# Mutating an antibody Fv against a bacterial ABC transporter domain-containing protein

Our target was a bacterial ABC transporter domain-containing protein: MGLLLEGPAFLADRSGRDNLRLLASIKGLANEDDCLAALRDVGLDPDDRRPYRKYSLGMKQRLGIAGALFERPSLLLLDEPTNALDADGVEMLKRLVRREQRRGATIVLACHAADILRELSHEVYHIAEGRIDGHEELRQP

We started from this Fv, numbered sequentially along each chain: VH: QVQLQQSGAELVKPGASVKLSCKASGYPFTIYSMQWVKQRPGQGLEWIGEIYPIVDDTNYNQKFKGKATLTVDTSSSTAYMQLSSLTSEDSAVYYCANGNAGFNYWGQGTTLTVSS VL: DVVMTQTPLSLPVSLGDQASISCRSSQSIQESNGFSLLHWYLQKPGQSPKLLIYKVSNRASGVPDRFSGSGSGTDFTLKISRVEAEDLGVYFCSQITEESTTFGGGTKLEIK

In silico complex, binder last:
């Protein structure tokens, strides 16, 4: 599962690249080239040595998107993914969402309204858990 | 079980427009893009374009820009393709298709005949 | 645009023969996430196409193991180890990238 949630999820004193390397080392699902490609995909410079705490809100959001995608998960939950993005960033996000759907990922885009998130997630949650108990449908509240 | 049910055959005159439909059922509508494919009799498959309901975005084969317009109505889980300024070259079977990695699911096809 | 070239255009076989169909792209179809979205379809007369192989080598649900896909770069192959009567029809490869989807011209698998 790849997650983009509100708030920082990265080490403040490490660069974006070093943060992705650390995440990759935990699961072993991505290599160095995957980290570099993900940074370029979100429009961040892989050689930028600035620590995460120096990133603008837009740069932090772009790194969050990269971190959600770069391990090629089968399920993506992206909470308010356009937050802090300018028009070019929104277009980048749409392009990446299309790419991930093409490769077969299931994507949930959460928006501000909790009702919309709940409605969408009962179907997606059932699909994502299909390998555990995947023939039972979630009940709606 | 995913199903794509396309609208019935159309007989139209040159210069007219037509709107074909593809009603989806059995899955949450936004988890797949919707693809449109043209096949003239005895010929191969030609991709027209795609619509991604999840981000409300379309992508067209350059050959079909200005010819085809793709839309969706999420409330009815229905995709539409409008073809404009019809000529005999537009006579074909048109498919909608979708799926998880590749086109797992195809509609039955809609035959369009453009005849004077 | 990426051009997909299939060979042969017609492949006459006897039942039980091995069949091999080639699909070549005019350029690399690998996207930045590392995937090559190369798929194979079978269309029988009067029917919609059916997905056989996705992402180069993965069989779709219900597809017999006599079908296999392989390839890398620009060269891809579909093999049928022992052709059965239900395998006859037209085979298409396809590629999907950010820019477009393109089909090969088709290969008709038919009885000699």
């Amino acid at each position: 599962m790849g997650l983009l949630l509100e708030g920082p999820a990265f080490l403040a004193d490490r660069s974006g690249r070093d943060n992705l390397r650390l995440l990759a080392s935990i699961k072993g699902l991505a290599n160095e080239d995957d980290c570099l490609a993900a940074l370029r995909d979100v429009g961040l410079d892989p050689d930028d040595r600035r620590p995460y705490r120096k990133y603008s809100l837009g740069m932090k959001q772009r790194l969050g998107i990269a971190g959600a995608l770069f391990e090629r998960p089968s399920l993506l939950l992206l909470d308010e993914p356009t937050n802090a993005l300018d028009a070019d960033g929104v277009e980048m996000l749409k392009r990446l969402v299309r790419r991930e759907q093409r490769r077969g990922a299931t994507i949930v885009l959460a928006c501000h309204a909790a009702d919309i998130l709940r409605e969408l997630s009962h179907e997606v949650y059932h699909i994502a858990e299909g390998r555990i108990d995947g023939h039972e449908e979630l009940r709606q509240p | 079980q995913v199903q794509l049910q396309q609208s019935g055959a159309e007989l139209v005159k040159p210069g007219a427009s037509v709107k074909l439909s593809c009603k989806a059922s059995g899955y949450p509508f936004t988890i797949y893009s919707m693809q449109w494919v043209k096949q003239r009799p005895g010929q191969g498959l030609e991709w027209i374009g795609e619509i991604y309901p999840i981000v409300d975005d379309t992508n067209y084969n350059q050959k079909f820009k200005g010819k085809a317009t793709l839309t969706v109505d999420t409330s009815s889980s229905t995709a539409y393709m409008q073809l404009s300024s019809l000529t005999s070259e537009d006579s074909a079977v048109y498919y909608c298709a979708n799926g998880n990695a590749g086109f797992n699911y195809w509609g039955q096809g809609t035959t369009l005949t453009v005849s004077s | 645009d990426v051009v997909m070239t299939q060979t042969p255009l017609s492949l006459p076989v006897s039942l039980g023969d091995q069949a091999s169909i080639s699909c070549r792209s005019s350029q690399s179809i690998q996207e930045s996430n590392g995937f090559s979205l190369l798929h194979w379809y079978l269309q029988k007369p009067g029917q919609s196409p059916k997905l056989l192989i996705y992402k180069v080598s993965n069989r779709a649900s219900g597809v017999p193991d006599r079908f296999s896909g392989s390839g890398s770069g620009t060269d891809f192959t579909l093999k049928i180890s022992r052709v059965e009567a239900e395998d006859l029809g037209v085979y298409f490869c396809s590629q999907i990238t950010e820019e477009s989807t393109t089909f090969g011209g088709g290969t008709k698998l038919e009885i000699k």

Nobody measured binding here; every structure and outcome was a computed prediction.

## 1. VH Y52L and VL E31R

The first variant paired VH Y52L with VL E31R, and it was predicted to diminish binding sharply. VH Tyr52 had rested against the target's Arg98 and Gln101, while VL Glu31 had formed a salt bridge with target Arg102. No reliable complex emerged afterward. Losing the ring or placing a positive charge beside an arginine could each have been responsible.

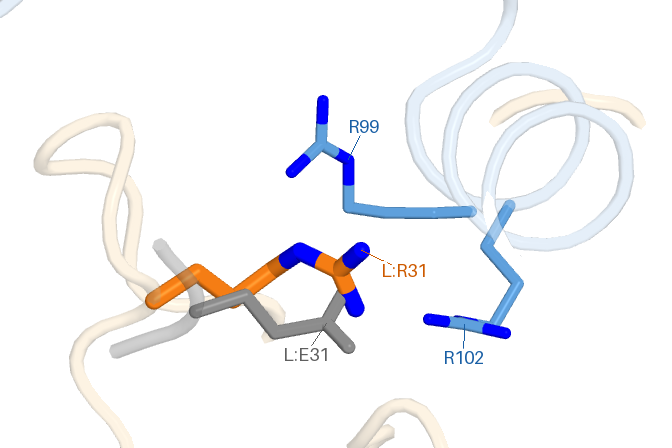
VL E31R laid onto the earlier pose, with the old side chain gray, the new one orange, and target Arg99 and Arg102 blue. These views use one predicted model apiece and draw its polar contacts as dashes; the text counts only contacts that most of the models share.

## 2. VL F35Y

VL F35Y came out level with the running best in the prediction and was not kept. The pose shifted, but the ring lay against target Arg72 and Arg103 with or without its hydroxyl. In this setting, the extra polar group apparently added little.

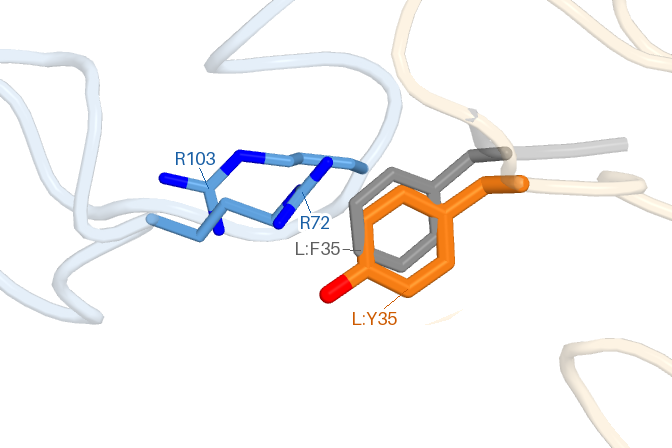
VL F35Y beside target Arg72 and Arg103.

## 3. VH V55P

The calculation strongly disfavored VH V55P. The valine, in CDR-H2, had touched Lys94 and Val97 on a target helix, and with proline the Fv could not be placed with confidence. Proline restricts the backbone and lacks an amide hydrogen, so it may have distorted the loop as well as changing the side chain's fit.

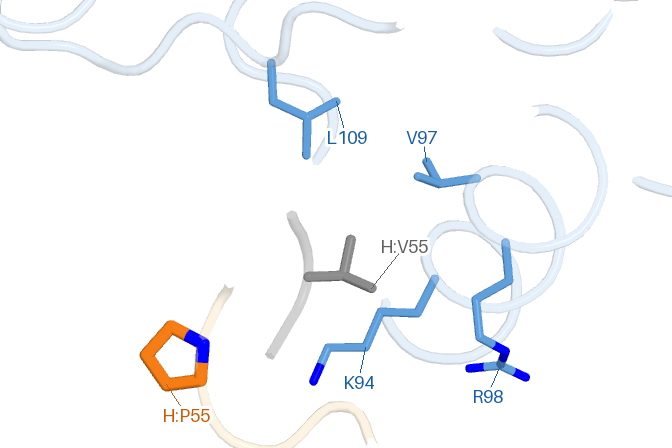
VH V55P laid onto the earlier pose, near target Lys94, Val97, Arg98 and Leu109.

## 4. VH I54V

Next door, VH I54V came out far behind in the prediction. The isoleucine had nestled against a hydrophobic patch made of target Val97, Ile107 and Leu109. Valine is just one carbon smaller, yet it left no convincing binding mode. This suggested that the patch needed the full reach of isoleucine.

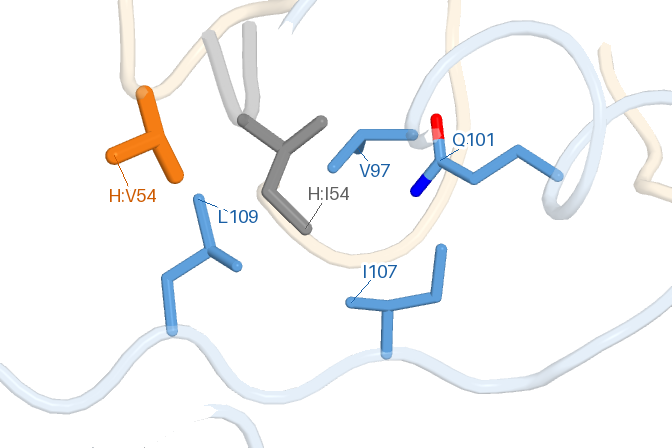
VH I54V overlaid on the earlier pose, with target Val97, Gln101, Ile107 and Leu109.

## 5. VH Y52F and VL I96V

Together, VH Y52F and VL I96V were predicted to boost binding, and they gave us a new running best. VH Phe52 kept the tyrosine's contacts with target Arg98 and Gln101 and added Arg102, which VL Val96 touched as the isoleucine had.

As the pose shifted, target Arg102 traded its salt bridge with VL Glu31 for one with VH Glu50. VH Pro28 gained target Ile116 and Glu119, while VH Ile54 lost target Val97 and VL Ser32 lost its hydrogen bond to target Arg99. The smaller side chains may have let the Fv settle better around Arg102, though neither could be credited alone.

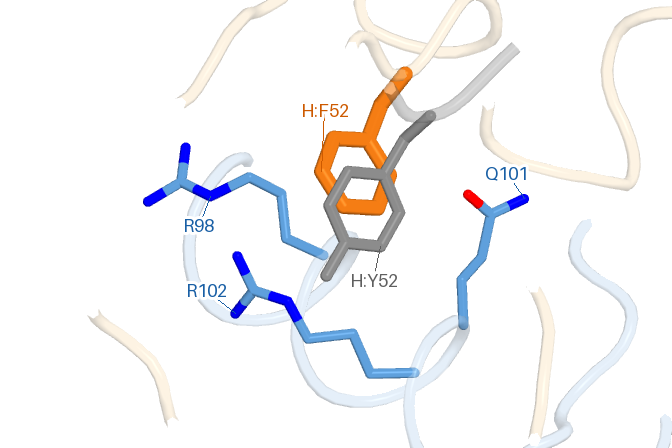
VH Y52F with target Arg98, Gln101 and Arg102.

## 6. VL S61Q/E98W

With VL S61Q/E98W, the Fv was expected to be a much weaker binder. VL Ser61 had made no lasting contact, but VL Glu98 had formed a salt bridge with target Arg95 and a backbone hydrogen bond to Arg102. The variant had no trustworthy pose, and exchanging that acid for a bulky, neutral ring seemed the likelier cause.

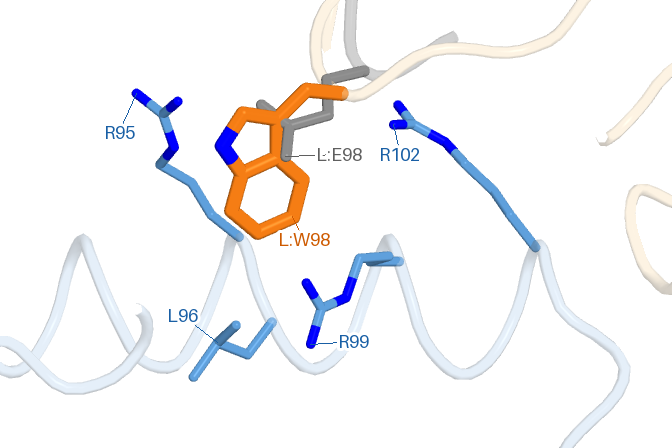
VL E98W near target Arg95, Leu96, Arg99 and Arg102.

## 7. VH D57E and VL N33Y/Y54R

VH D57E with VL N33Y/Y54R came out ahead in the prediction, and all three mutations were carried forward. VH Glu57 kept the aspartate's salt bridge to target Arg98 and added one to Lys94, plausibly through its longer reach, although it remained near the like-charged Glu91. VL Tyr33 spread over target Asp34, Ala37 and Arg72, where asparagine had met only Arg72. In the framework, VL Arg54 gave up the tyrosine's contact with target Gln140.

The pose moved too. VH Ile54 regained target Val97 and VH Asn100 hydrogen-bonded to the backbone of target Gly104, while VH Pro28 lost its recent contacts and VL Glu31 lost a salt bridge to target Arg103. The gain could not be assigned to any one mutation.

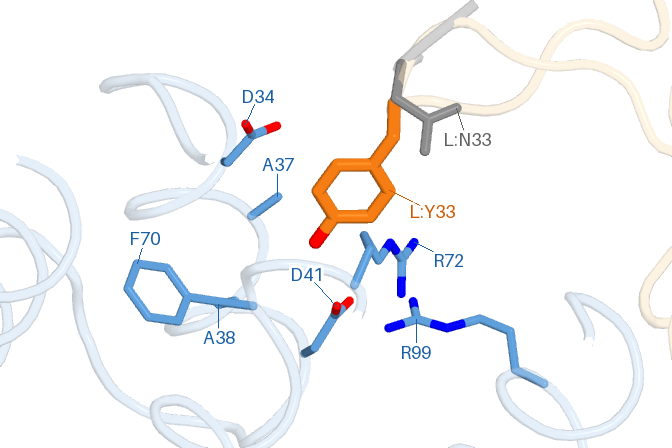
VL N33Y among target Asp34, Ala37, Ala38, Asp41, Phe70, Arg72 and Arg99.

## 8. VH I31T/F52L

VH I31T/F52L was heavily disfavored by the calculation, which found no dependable pose. VH Ile31 had leaned on target Thr106 and made a backbone hydrogen bond to Gln101, and VH Phe52 had covered target Arg98, Gln101 and Arg102. Leucine again accompanied a loss, hinting that a flat ring suited these long side chains, but the smaller, more polar threonine may also have hurt.

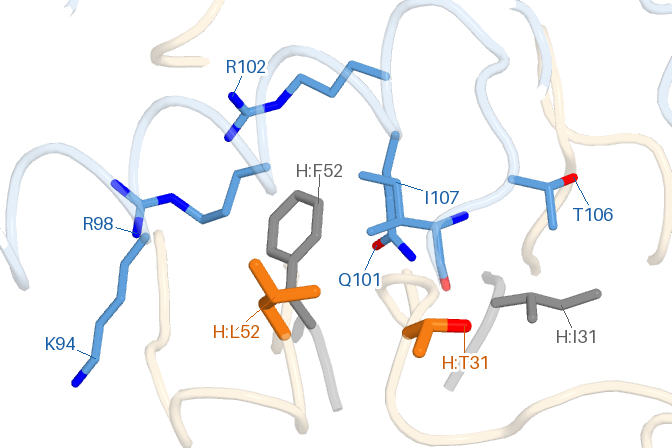
VH I31T/F52L laid onto the earlier pose, with target residues including Arg98, Gln101, Arg102 and Thr106.

## 9. VH V55T/N104G

VH V55T/N104G fell far behind in the prediction, and its placement on the target was uncertain. VH Val55 had contacted target Lys94 and Val97, whereas VH Asn104 had no regular partner. Threonine may have brought a hydroxyl into a nonpolar contact, or glycine may have loosened CDR-H3.

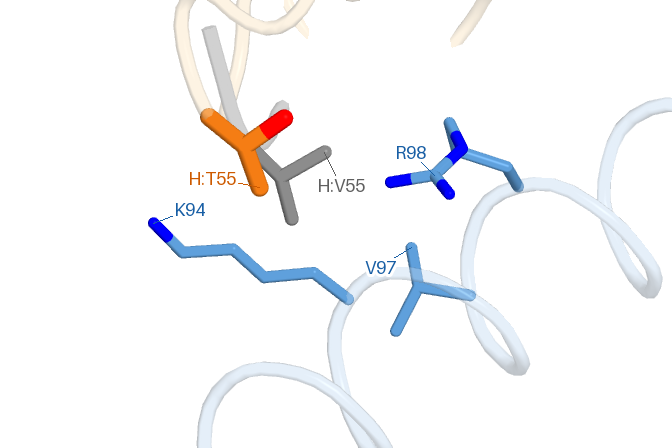
VH V55T overlaid on the earlier pose, beside target Lys94, Val97 and Arg98.

## 10. VH F52N and VL R54H/R59Y

Combining VH F52N with VL R54H/R59Y was predicted to diminish binding greatly, and no credible complex remained. Neither VL arginine had engaged the target consistently. Suspicion therefore fell on VH Asn52, a small amide replacing the ring that had lain against target Arg98, Gln101 and Arg102.

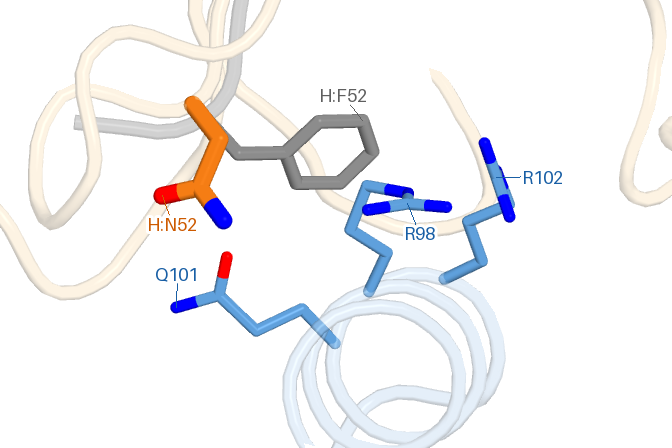
VH F52N laid onto the earlier pose, with target Arg98, Gln101 and Arg102.

## 11. VH E50G

On its own, VH E50G was expected to make a far weaker binder. Glycine removed the salt bridge to target Arg102 and offered no contact in return, and VH Asn100 lost its hydrogen bonds to target Gly104. Because this was a single mutation, it gave us good reason to think that an acid facing Arg102 helped anchor the interface.

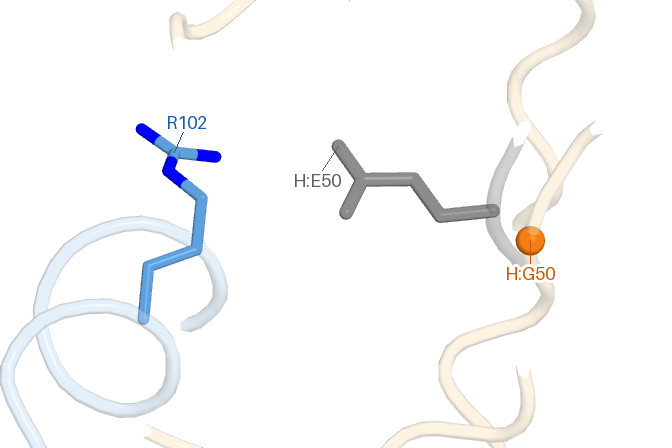
VH E50G facing target Arg102.

## 12. VH V55I and VL L37N

The calculation strongly disfavored VH V55I with VL L37N and could not settle on a pose. VH Val55 had fitted against target Lys94 and Val97, and VL Leu37 against target Arg102. Isoleucine may have crowded the helix, or asparagine may have removed nonpolar support for the arginine.

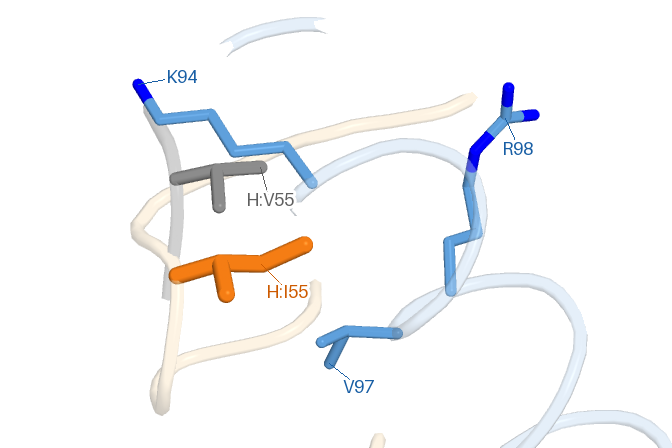
VH V55I beside target Lys94, Val97 and Arg98.

## 13. VH F52Y/E57D and VL Y33N

VH F52Y/E57D with VL Y33N restored three starting residues and came out behind in the prediction. In a shifted pose, VH Tyr52 no longer reached target Arg102, VH Asp57 bridged to target Arg98 but not Lys94, and VL Asn33 merely grazed target Arg72. VH Glu50 also lost its salt bridge, and VL Phe35 its contact with target Arg103. This supported the three replaced residues as a group.

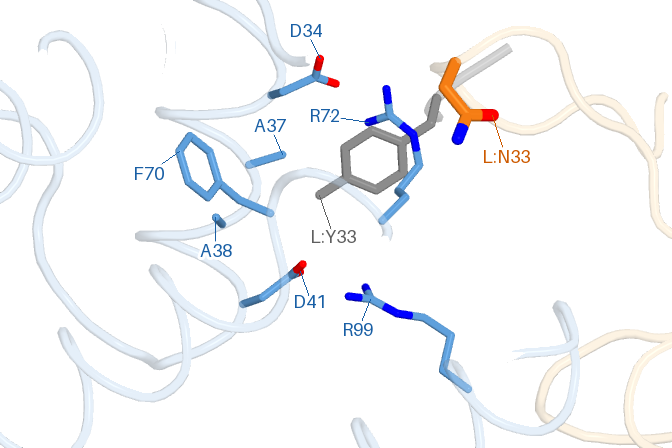
VL Y33N with target residues including Asp34, Ala37 and Arg72.

## 14. VL T97N

VL T97N left predicted binding essentially unchanged, so the running best stood. Both side chains only brushed target Arg102, which probably explained the tolerance at this CDR-L3 position. Elsewhere, VH Asn100 exchanged a hydrogen bond to the backbone of target Gly104 for one to that of Gln101.

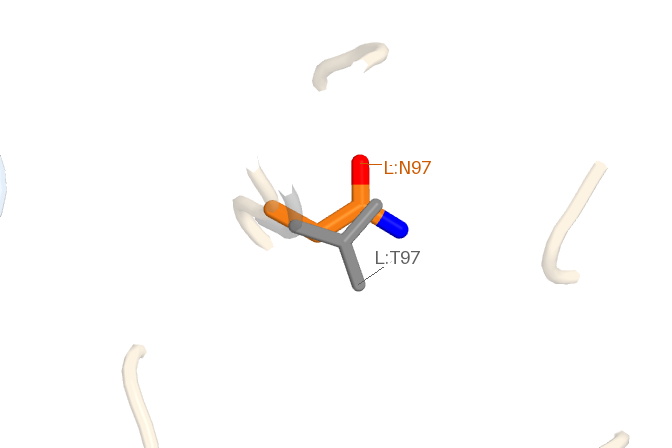
VL T97N, with no target residue near enough to be drawn.

## 15. VH I54N and VL V96N

VH I54N with VL V96N was expected to be a much weaker binder and yielded no well-defined complex. VH Ile54 had covered target Val97, Ile107 and Leu109, and VL Val96 had flanked target Arg102. Burying an amide without hydrogen-bond partners is costly, so the hydrophobic patch likely suited asparagine poorly, though either mutation could have contributed.

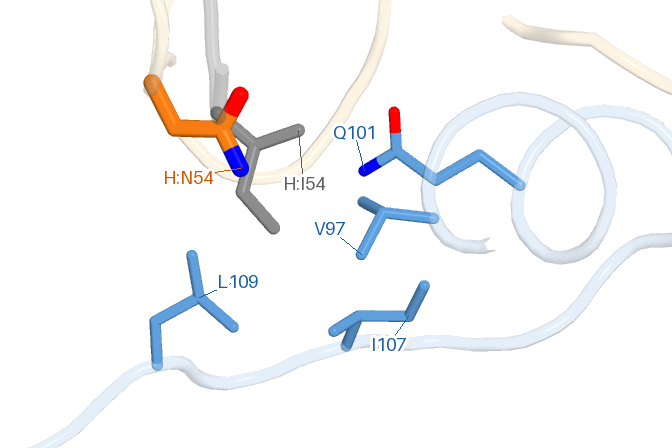
VH I54N overlaid on the earlier pose, with target Val97, Gln101, Ile107 and Leu109.

## 16. VL F35Y

VL F35Y came up again, and this time it was favored by the calculation and became the running best. The phenylalanine had by now been touching only target Arg103, and tyrosine reached Arg72 as well. Nearby, VL Tyr33 gained a hydrogen bond to the backbone of target Ala38. That neighbor had been asparagine in variant 2, which may be why the same mutation had made no difference then.

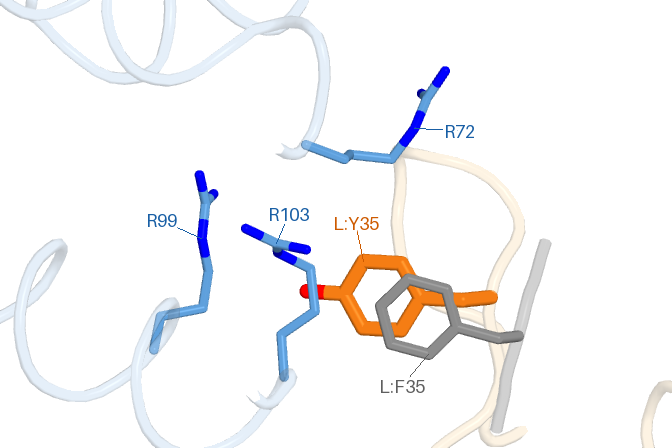
VL F35Y with target Arg72, Arg99 and Arg103.

## 17. VH Y27F/S33T/Y105T

VH Y27F/S33T/Y105T came out about even in the prediction and was not retained. VH positions 27 and 105 had no persistent target contact before or after, and VH position 33 only skimmed target Gln101. With a shift in pose, VL Glu98 gained a backbone hydrogen bond to target Arg102 but lost its salt bridge to Arg95. VH Phe52 also lost target Gln101, and VH Asn100 a hydrogen bond to target Gly104. The contacts did not explain why these losses cost so little.

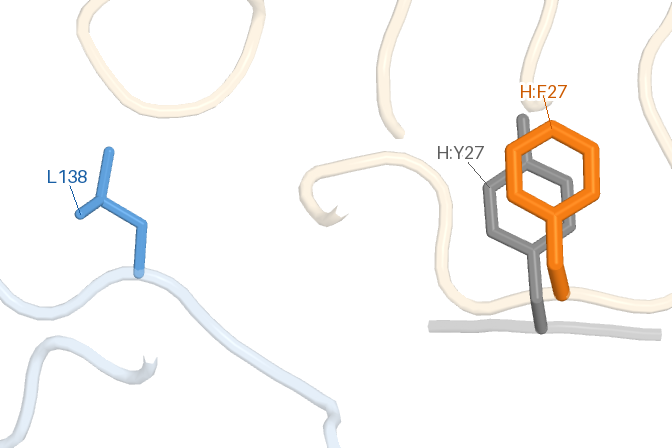
VH Y27F near target Leu138.

## The final design and what the target wanted

The best design overall was variant 16, carrying VH Y52F/D57E and VL N33Y/F35Y/Y54R/I96V. Its interface was modelled with confidence, and it was expected to be a far stronger binder than the starting Fv.

Its sequence was: VH: QVQLQQSGAELVKPGASVKLSCKASGYPFTIYSMQWVKQRPGQGLEWIGEIFPIVDETNYNQKFKGKATLTVDTSSSTAYMQLSSLTSEDSAVYYCANGNAGFNYWGQGTTLTVSS VL: DVVMTQTPLSLPVSLGDQASISCRSSQSIQESYGYSLLHWYLQKPGQSPKLLIRKVSNRASGVPDRFSGSGSGTDFTLKISRVEAEDLGVYFCSQVTEESTTFGGGTKLEIK

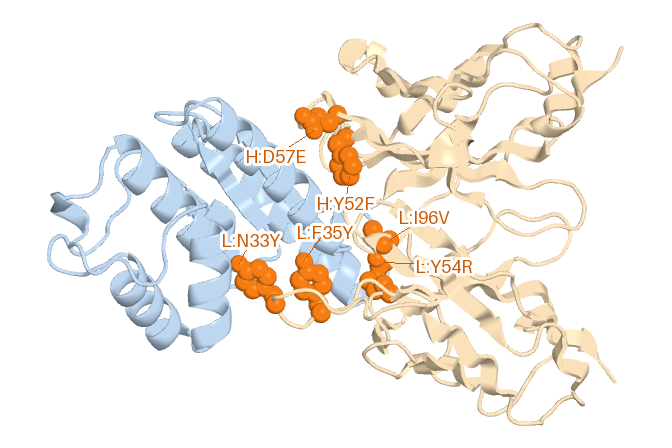
The whole final complex, with the target pale blue, the binder pale orange and the side chains that differ from the start as orange spheres.

So what did the predictions favor? First, they favored acids facing the target's basic helix: VH Glu50 at Arg102, VH Glu57 at Lys94 and Arg98, and VL Glu98 at Arg95. Around target Arg102 they also favored nonpolar support, from an aromatic ring at VH position 52 together with VL Leu37 and Val96.

Second, they favored closely fitted aliphatic side chains, with VH Ile54 on target Val97, Ile107 and Leu109, and VH Val55 alongside it. Third, they favored tyrosines in CDR-L1. In the final model, VL Tyr33 lay across target Asp34, Ala37, Phe70, Arg72 and Arg99 and hydrogen-bonded to Ala38 and Asp41, while VL Tyr35 met target Arg72 and Arg103. Hydrogen bonds involving the backbone of either partner, along target Gln101 to Ala105, rounded out the site.

The clearest things to avoid, each disfavored on its own, were shortening VH Ile54, putting proline at VH position 55 and removing the VH Glu50 side chain. Losing the ring at VH position 52, making the nonpolar contacts polar and replacing VL Glu98 with a bulky ring also looked unfavorable, although those changes were only tried alongside others.